# Reshaping a minibinder against a PilZ domain-containing protein

A methionine, with its flexible, sulfur-bearing side chain, sits on a helix at the heart of this binding site. The target is a PilZ domain-containing protein from Neptunomonas, and the binder is a 63-residue miniprotein that meets it with two helices. All structures and outcomes here were computed, with each design judged at its predicted interface, and none was measured.

Target sequence: MPRQYIRHPAQIPIQVEDASHTLECPAQTHNISLGGLACESRLAFSPGDRVEIVIPILQPAFSAQGHVMWCEKYIDHFLLGIGFDNLQQVYAIRMIEQVCHIEQYKQSIEKNGRAITTEEAALEWISKYAKEFPKLH

Starting binder: QSRYYLKLLLAAIRAYLRRLKSRGEIDEEEIELMEEGAEEIFKRSGDKRLKREFLKIIEEARQ

In silico complex, binder last:
């Protein structure tokens, strides 16, 4: 059962803002790859729309510019595919995803009764799951 | 609070690069993308110590 190991990307709360910044749409990421970002949104966007992705877990919030590649309608939400012009932005977002994984790992360890520092949690998580850290190749 | 996630990011980058270096798997293109992607995050923070720590980690990986 080797494939069951890592197929649940962290769901990162984000904001998807249109080019005029008149709409702020909360969204949840579903996956992040070199090809872009898929997220769940309450609002529709059109392919070609320019958007800003804001990730508020960092302070100050990280932001990146992108465009809507596709939008699929579901009964109670939309799935958006967002493309970015620049690999550095994708790589940064994937690193933020790993931080979310490490935080979730740390919380699970603490719920099981073991105190753990952020440095320890990062070292343990990387030692167990280093293949999950973003790679180009 | 605002420094918490940045310190987590530093710890993750340090652990990852040290692991790759010990295995002889460092790739300069990957380091450049990591440096460029994370630099904006640390610059926006305004925390010179965290930015300096980040740059040290990158430099160590290149040795």

That methionine, the target's Met95, lay against binder residues Ile13, Met34 and Ala38. Around it were the target's nonpolar Phe62, Val99, Ile126 and Phe133, along with the acidic Glu103 and Glu119. Each candidate was made from the best design so far and compared with it.

## 1. Ala11Ser, Ala15Asp and Glu36Leu

With Ala11Ser, Ala15Asp and Glu36Leu, the binder was predicted to bind less avidly. On the first helix, Ser11 only grazed the target's Glu119, where alanine had rested. Asp15 formed a hydrogen bond to the backbone of the target's Leu123 but placed a charge against the nonpolar Leu123 and Ile126, which is usually costly. On the second helix, Leu36 could not keep glutamate's hydrogen bond to the target's Gln88. Any of the three may have contributed.

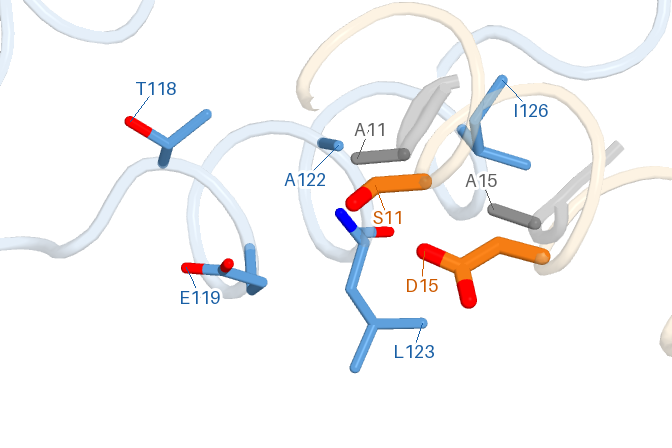
Ala15Asp and Ala11Ser near Glu119, Leu123 and Ile126, with old side chains in gray, new ones in orange and target residues in blue. The close-ups each come from a single predicted structure, whose polar contacts are dashed; some don't hold up in repeat predictions, and the text doesn't count them.

## 2. Ser2Tyr, Leu8Tyr and Ala11Ile

The next candidate combined Ser2Tyr, Leu8Tyr and Ala11Ile, and its predicted affinity was lowered. Tyr2 reached the target's Leu58, Tyr8 added hydrogen bonds to Glu103 and Thr118, and Ile11 spread onto Ala122 and Leu123. However, the binder's Tyr4 lost its hold on Glu103. The larger side chains may have crowded the first helix despite their added contacts.

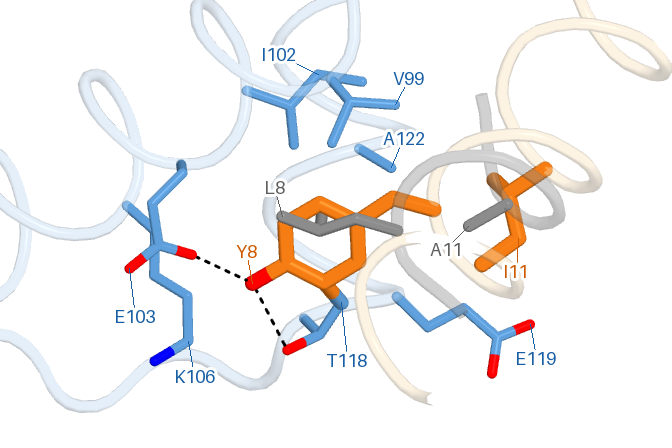
Leu8Tyr and Ala11Ile beside the target's Val99, Glu103, Thr118 and Glu119.

## 3. Leu8Asn

In the model, Leu8Asn seemed to leave affinity lower. Leucine had nestled among the target's Val99, Ile102, Glu103 and Thr118. Asparagine donated or accepted a hydrogen bond at Thr118 but lost Ile102 and Glu103. A polar amide was probably a poor exchange for leucine's hydrophobic fit.

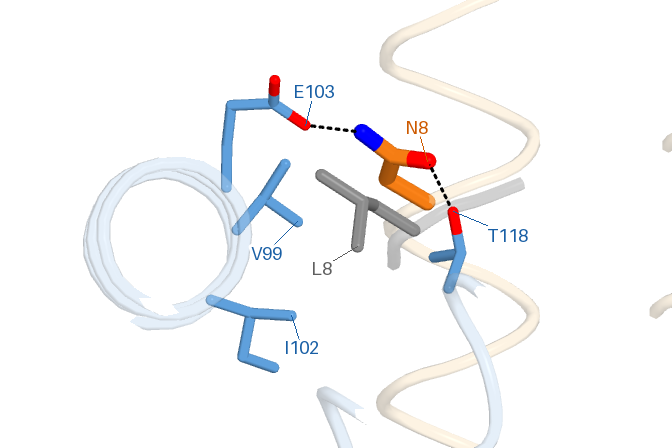
Leu8Asn among the target's Val99, Ile102, Glu103 and Thr118.

## 4. Asp27His, Glu36His and Gly37Gln

Carrying Asp27His, Glu36His and Gly37Gln, the binder was expected to bind about as well as the best design so far. Loop position 27 had no lasting target contact either way. His36 largely let go of the target's Gln88, while Gln37 made a hydrogen bond to that residue's backbone. The binder's Arg44 met Pro60 but lost its hydrogen bond to Ser63. Gains and losses may have cancelled, and the replacements were not kept.

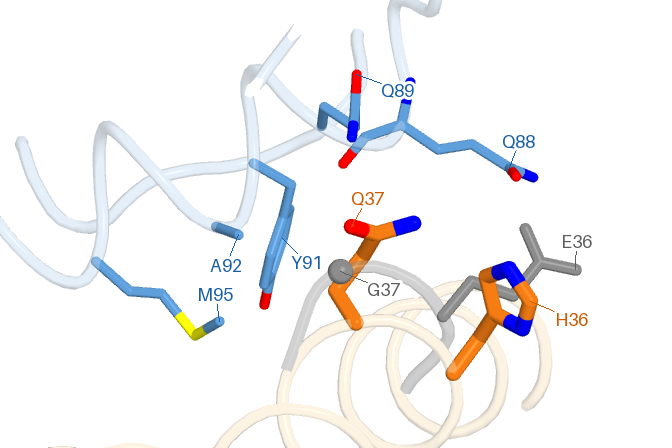
Gly37Gln and Glu36His near the target's Gln88, Tyr91 and Ala92.

## 5. Arg14Pro

With Arg14Pro, the modelled binder held the target less avidly. Arginine had formed a salt bridge with the target's Glu119, whereas proline made no persistent contact. Proline also lacks the backbone hydrogen that a helix needs, so both the lost charge pair and helical strain probably counted against it.

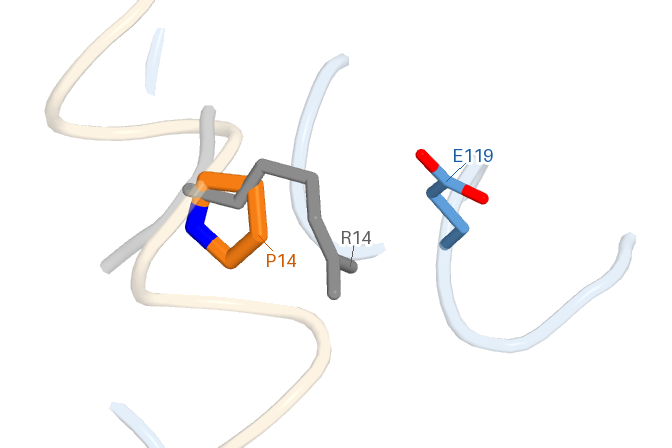
Arg14Pro opposite the target's Glu119.

## 6. Leu8Asn, Arg19Phe and Ser45Leu

Leu8Asn came next alongside Arg19Phe and Ser45Leu, and computed affinity fell sharply. Asn8 again lost the target's Ile102, despite hydrogen bonds to Glu103 and Thr118. Phe19 added contact with Ile126, and Leu45 settled against Pro60. Since Leu8Asn alone had cost less, one or both companions probably deepened the loss, though their contacts did not show how.

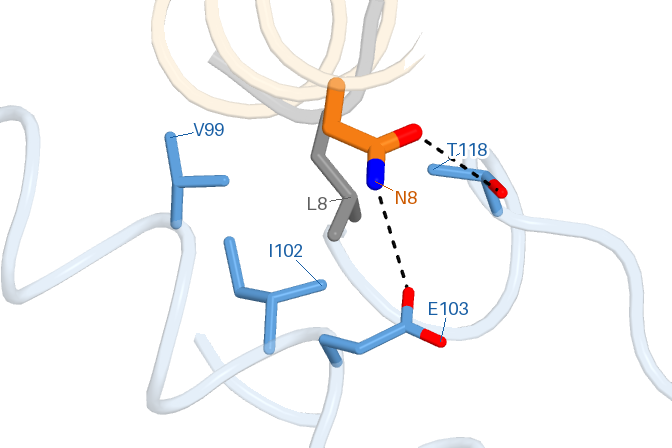
Leu8Asn with the target's Val99, Ile102, Glu103 and Thr118.

## 7. Glu29Ala

Glu29Ala appeared to leave predicted affinity where it was. Shortening this second-helix side chain removed its contact with the target's Leu136, while the binder's Glu30 picked up Lys135. The lost contact was apparently dispensable or compensated, and Glu29 stayed.

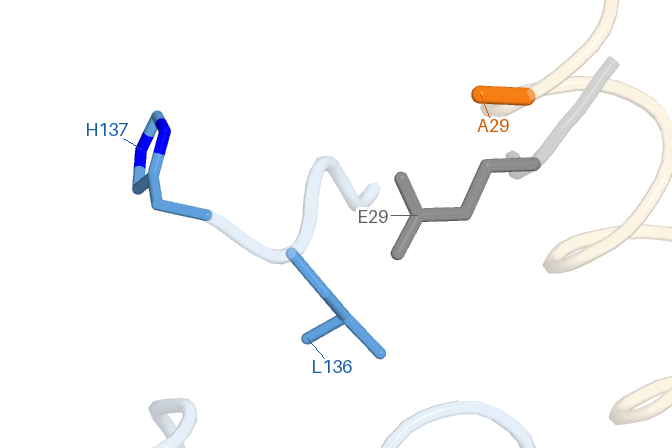
Glu29Ala near the target's Leu136 and His137.

## 8. Ser2Leu, Tyr16Leu and Glu29Phe

Carrying Ser2Leu, Tyr16Leu and Glu29Phe, the candidate was predicted to be a much weaker binder. Leu2 and Phe29 kept their predecessors' partners, the target's Gln59 and Leu136, and Leu16 touched Pro134 as well as Phe133. The binder's Met34 lost Tyr91. These modest shifts did not explain so large a drop, and no single replacement could be blamed.

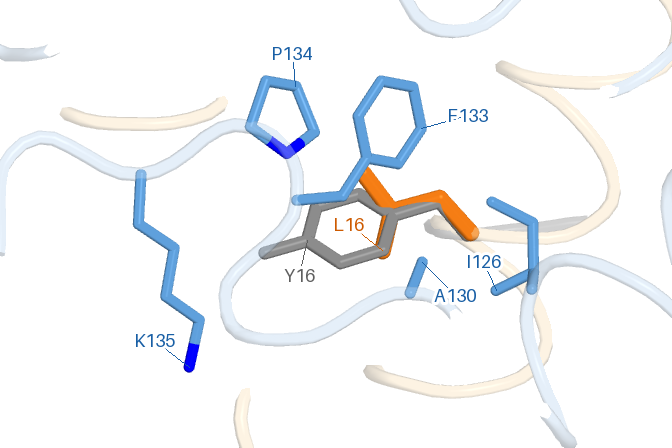
Tyr16Leu beside the target's Ile126, Phe133 and Pro134.

## 9. Ser45Ala

With Ser45Ala, the binder was expected to bind much as before. Both side chains merely brushed the target's Pro60, suggesting that the serine hydroxyl did little at the interface. The replacement was set aside.

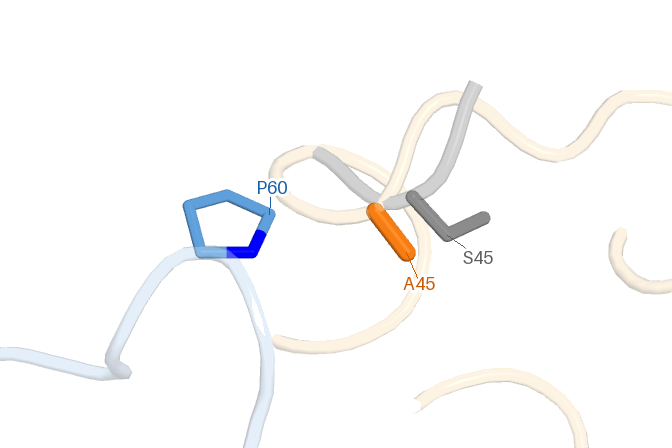
Ser45Ala next to the target's Pro60.

## 10. Asp27Glu

For Asp27Glu, computed affinity was neither raised nor lowered appreciably. The longer acid still found no regular partner from its loop. Elsewhere, a hydrogen bond to the target's Glu103 passed from the binder's Tyr4 to Tyr5, and Arg19 gained contacts with Ile126 and the Ala130 backbone. Asp27 was retained.

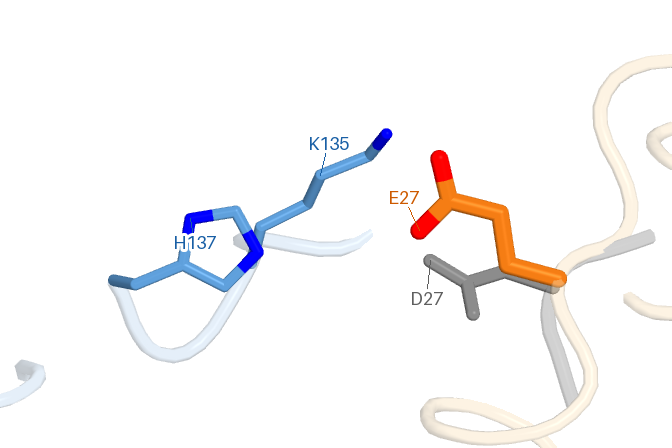
Asp27Glu with the target's Lys135 and His137.

## 11. Tyr16Ala

It seemed that Tyr16Ala left predicted affinity higher. Alanine still touched the target's Phe133 without the bulky ring. Nearby, the binder's Arg19 gained contact with Lys131, including a hydrogen bond to its backbone, and Leu20 reached Pro134, although Leu33 lost Leu136. A small side chain may have let this target loop settle closer to the first helix. This candidate became the best design so far.

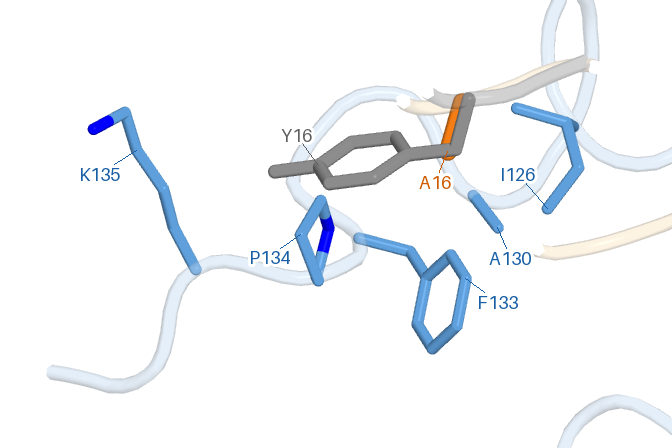
Tyr16Ala facing the target's Ile126, Phe133 and Pro134.

## 12. Glu36Pro

Carrying Glu36Pro, the modelled binder was about as strong as the best design so far. Proline lay against the target's Gln88, as glutamate had, although the binder's Ile41 lost Ala92 and Ile96, and Ser2 lost a hydrogen bond to Gln59. The contacts did not explain why these losses and a helical proline were tolerated. Glu36 remained.

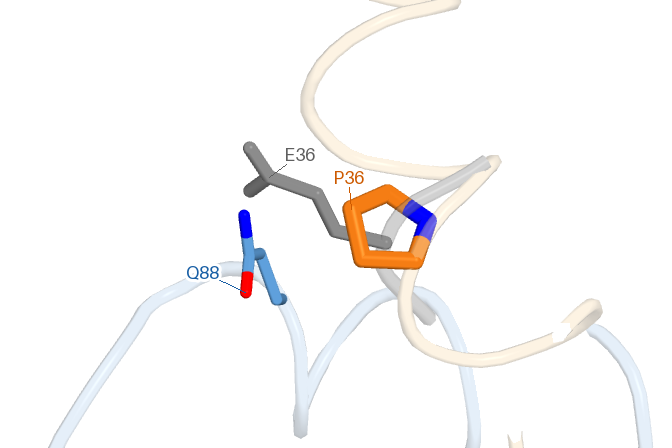
Glu36Pro against the target's Gln88.

## 13. Leu33Met

With Leu33Met, the binder was predicted to bind more avidly. Leucine had touched the target's Leu87, Gln88 and Tyr91. Methionine kept Tyr91 and exchanged the others for Pro134, Lys135 and Leu136. Its longer, unbranched side chain plausibly spanned the gap between target helix and loop better. The binder's Ala15 also gained Ala122, while Glu30 and Arg44 lost hydrogen bonds. Met33 was carried forward with Ala16.

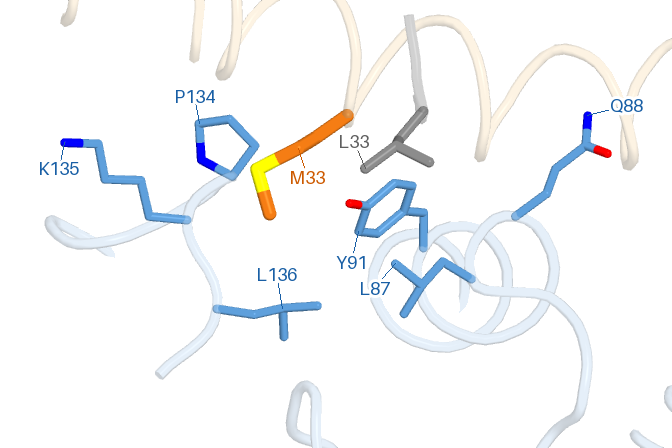
Leu33Met amid the target's Leu87, Tyr91, Pro134 and Leu136.

## 14. Ser2Thr, Tyr5Leu and Arg44Gln

Ser2Thr, Tyr5Leu and Arg44Gln arrived together, and predicted affinity was raised. Thr2 made a hydrogen bond to the backbone of the target's Gln59. Leu5 kept Ile57 and Leu58 and added Val99, a nonpolar set well suited to leucine. It gave up tyrosine's hydrogen bond to Glu103, but the binder's Tyr4 took over that role. On the second helix, Gln44 kept arginine's contacts with Phe62 and Ser63, bonding to the serine's backbone though no longer to its side chain. The credit could not be divided, and all three were carried forward.

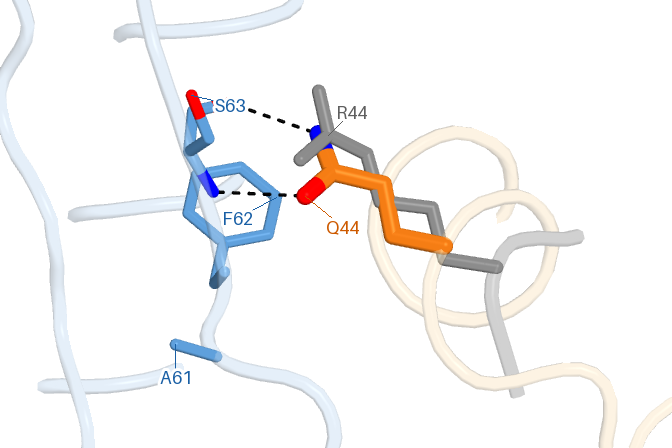
Arg44Gln alongside the target's Ala61, Phe62 and Ser63.

## 15. Ala11Pro

Ala11Pro appeared to leave computed affinity lower. Proline still touched the target's Glu119, but the binder's Leu5 slipped from Leu58 and Val99 toward Glu103, and Met34 lost Met95. A proline in the middle of the first helix may have distorted it enough to disturb distant packing.

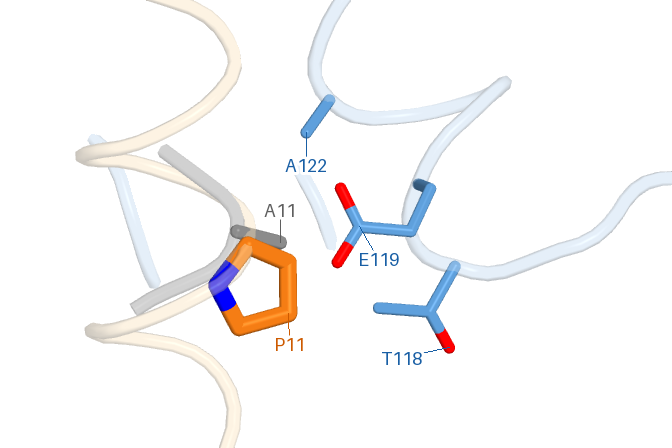
Ala11Pro near the target's Thr118, Glu119 and Ala122.

## 16. Glu40Phe

Carrying Glu40Phe, the binder was predicted to be little different in strength. The ring kept glutamate's contacts with the target's Phe62, Gln88 and Ala92 and added Gln89, while the binder's Tyr4 lost Thr118. This partly polar patch seemed to offer no reward for an aromatic group, and Glu40 stayed.

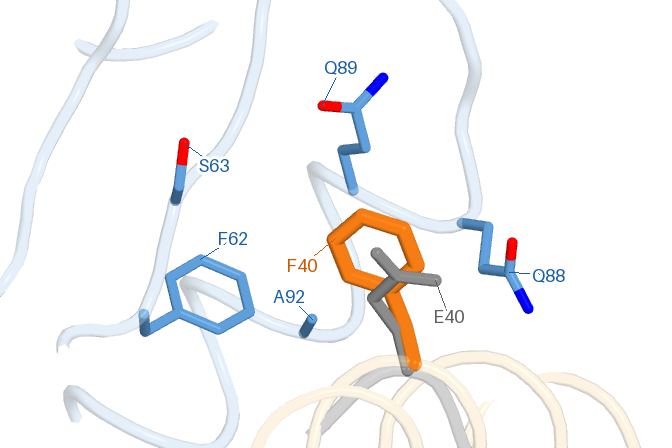
Glu40Phe beside the target's Phe62, Gln88, Gln89 and Ala92.

## 17. Met34Ala, Glu40Asp and Ile41Met

With Met34Ala, Glu40Asp and Ile41Met, the binder was expected to bind far less avidly. Ala34 kept the target's Pro134 but could not reach Met95 or Phe133, and the shorter Asp40 retained only glancing contacts. Met41 gained Leu58 and Met95 while losing Phe62. Thinner packing along the second helix was a likely cause, though no replacement was tested alone.

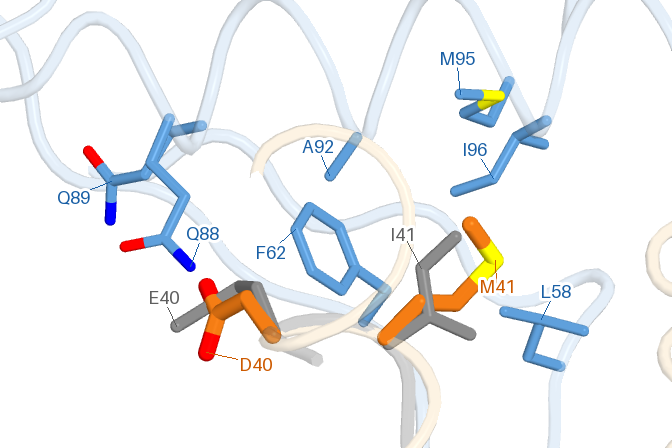
Ile41Met and Glu40Asp near the target's Leu58, Phe62, Ala92 and Met95.

## 18. Arg14Lys, Ala16Tyr and Arg19Tyr

With Arg14Lys, Ala16Tyr and Arg19Tyr combined, predicted affinity was lowered. Lys14 kept a positive charge but not the salt bridge to the target's Glu119. The restored Tyr16 touched Ile126 and Phe133, and Tyr19 moved from Ser127 and Lys131 to Ile126 and Ala130. The binder's Met33 and Met34 both lost Pro134. This fitted the earlier preference for alanine at position 16, although the other replacements may have shared the cost.

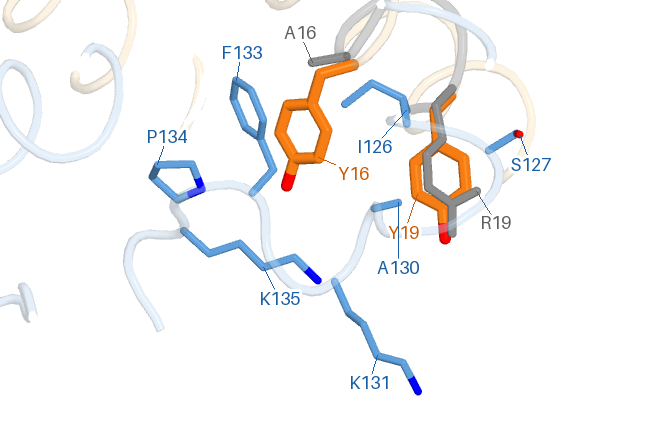
Arg19Tyr and Ala16Tyr near the target's Ile126, Ala130, Lys131 and Phe133.

## What the predictions favor

The best design overall was candidate 14, carrying Ser2Thr, Tyr5Leu, Tyr16Ala, Leu33Met and Arg44Gln. It was predicted to bind far more strongly than the starting binder, with a confidently modelled interface.

Final binder: QTRYLLKLLLAAIRAALRRLKSRGEIDEEEIEMMEEGAEEIFKQSGDKRLKREFLKIIEEARQ

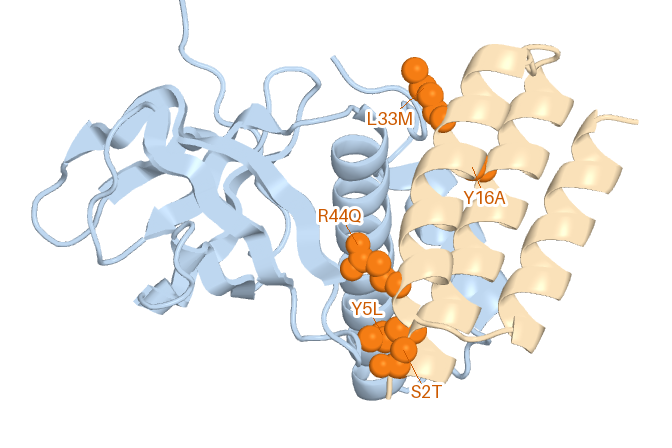
The final complex, with the target in pale blue, the binder in pale orange and side chains that differ from the start as orange spheres.

On the binder's first helix, the predictions favored leucine at position 8 against the target's Val99 and Ile102, arginine at 14 opposite Glu119, and alanine at 16 beside Phe133. Alanine also appeared to suit positions 11 and 15, though the evidence at 15 came only from a combined change. Thr2 and Leu5, favored as a group with Gln44, supplied a hydrogen bond and nonpolar packing along the target loop from Ile57 to Gln59, while Tyr4 engaged Glu103.

On the second helix, the predictions favored a flexible methionine at 33, between the target's Tyr91 and Pro134. Met34 covered Met95 and Phe133, Ile41 lay against Phe62 and Ile96, and Gln44 bonded to the Ser63 backbone. The binder's Leu9, Ile13 and Ala38 completed the nonpolar surround of Met95 but were never varied. Positions 27, 29, 36, 40 and 45 tolerated at least one replacement without predicted gain.

The predictions argued against proline at 11 or 14, asparagine at 8 and a tyrosine ring at 16. Less directly, they warned against a charge at 15 and against shortening Met34. Added bulk or hydrogen bonds did not reliably improve predicted binding, which favored side chains that fitted their patch and preserved their neighbors' contacts.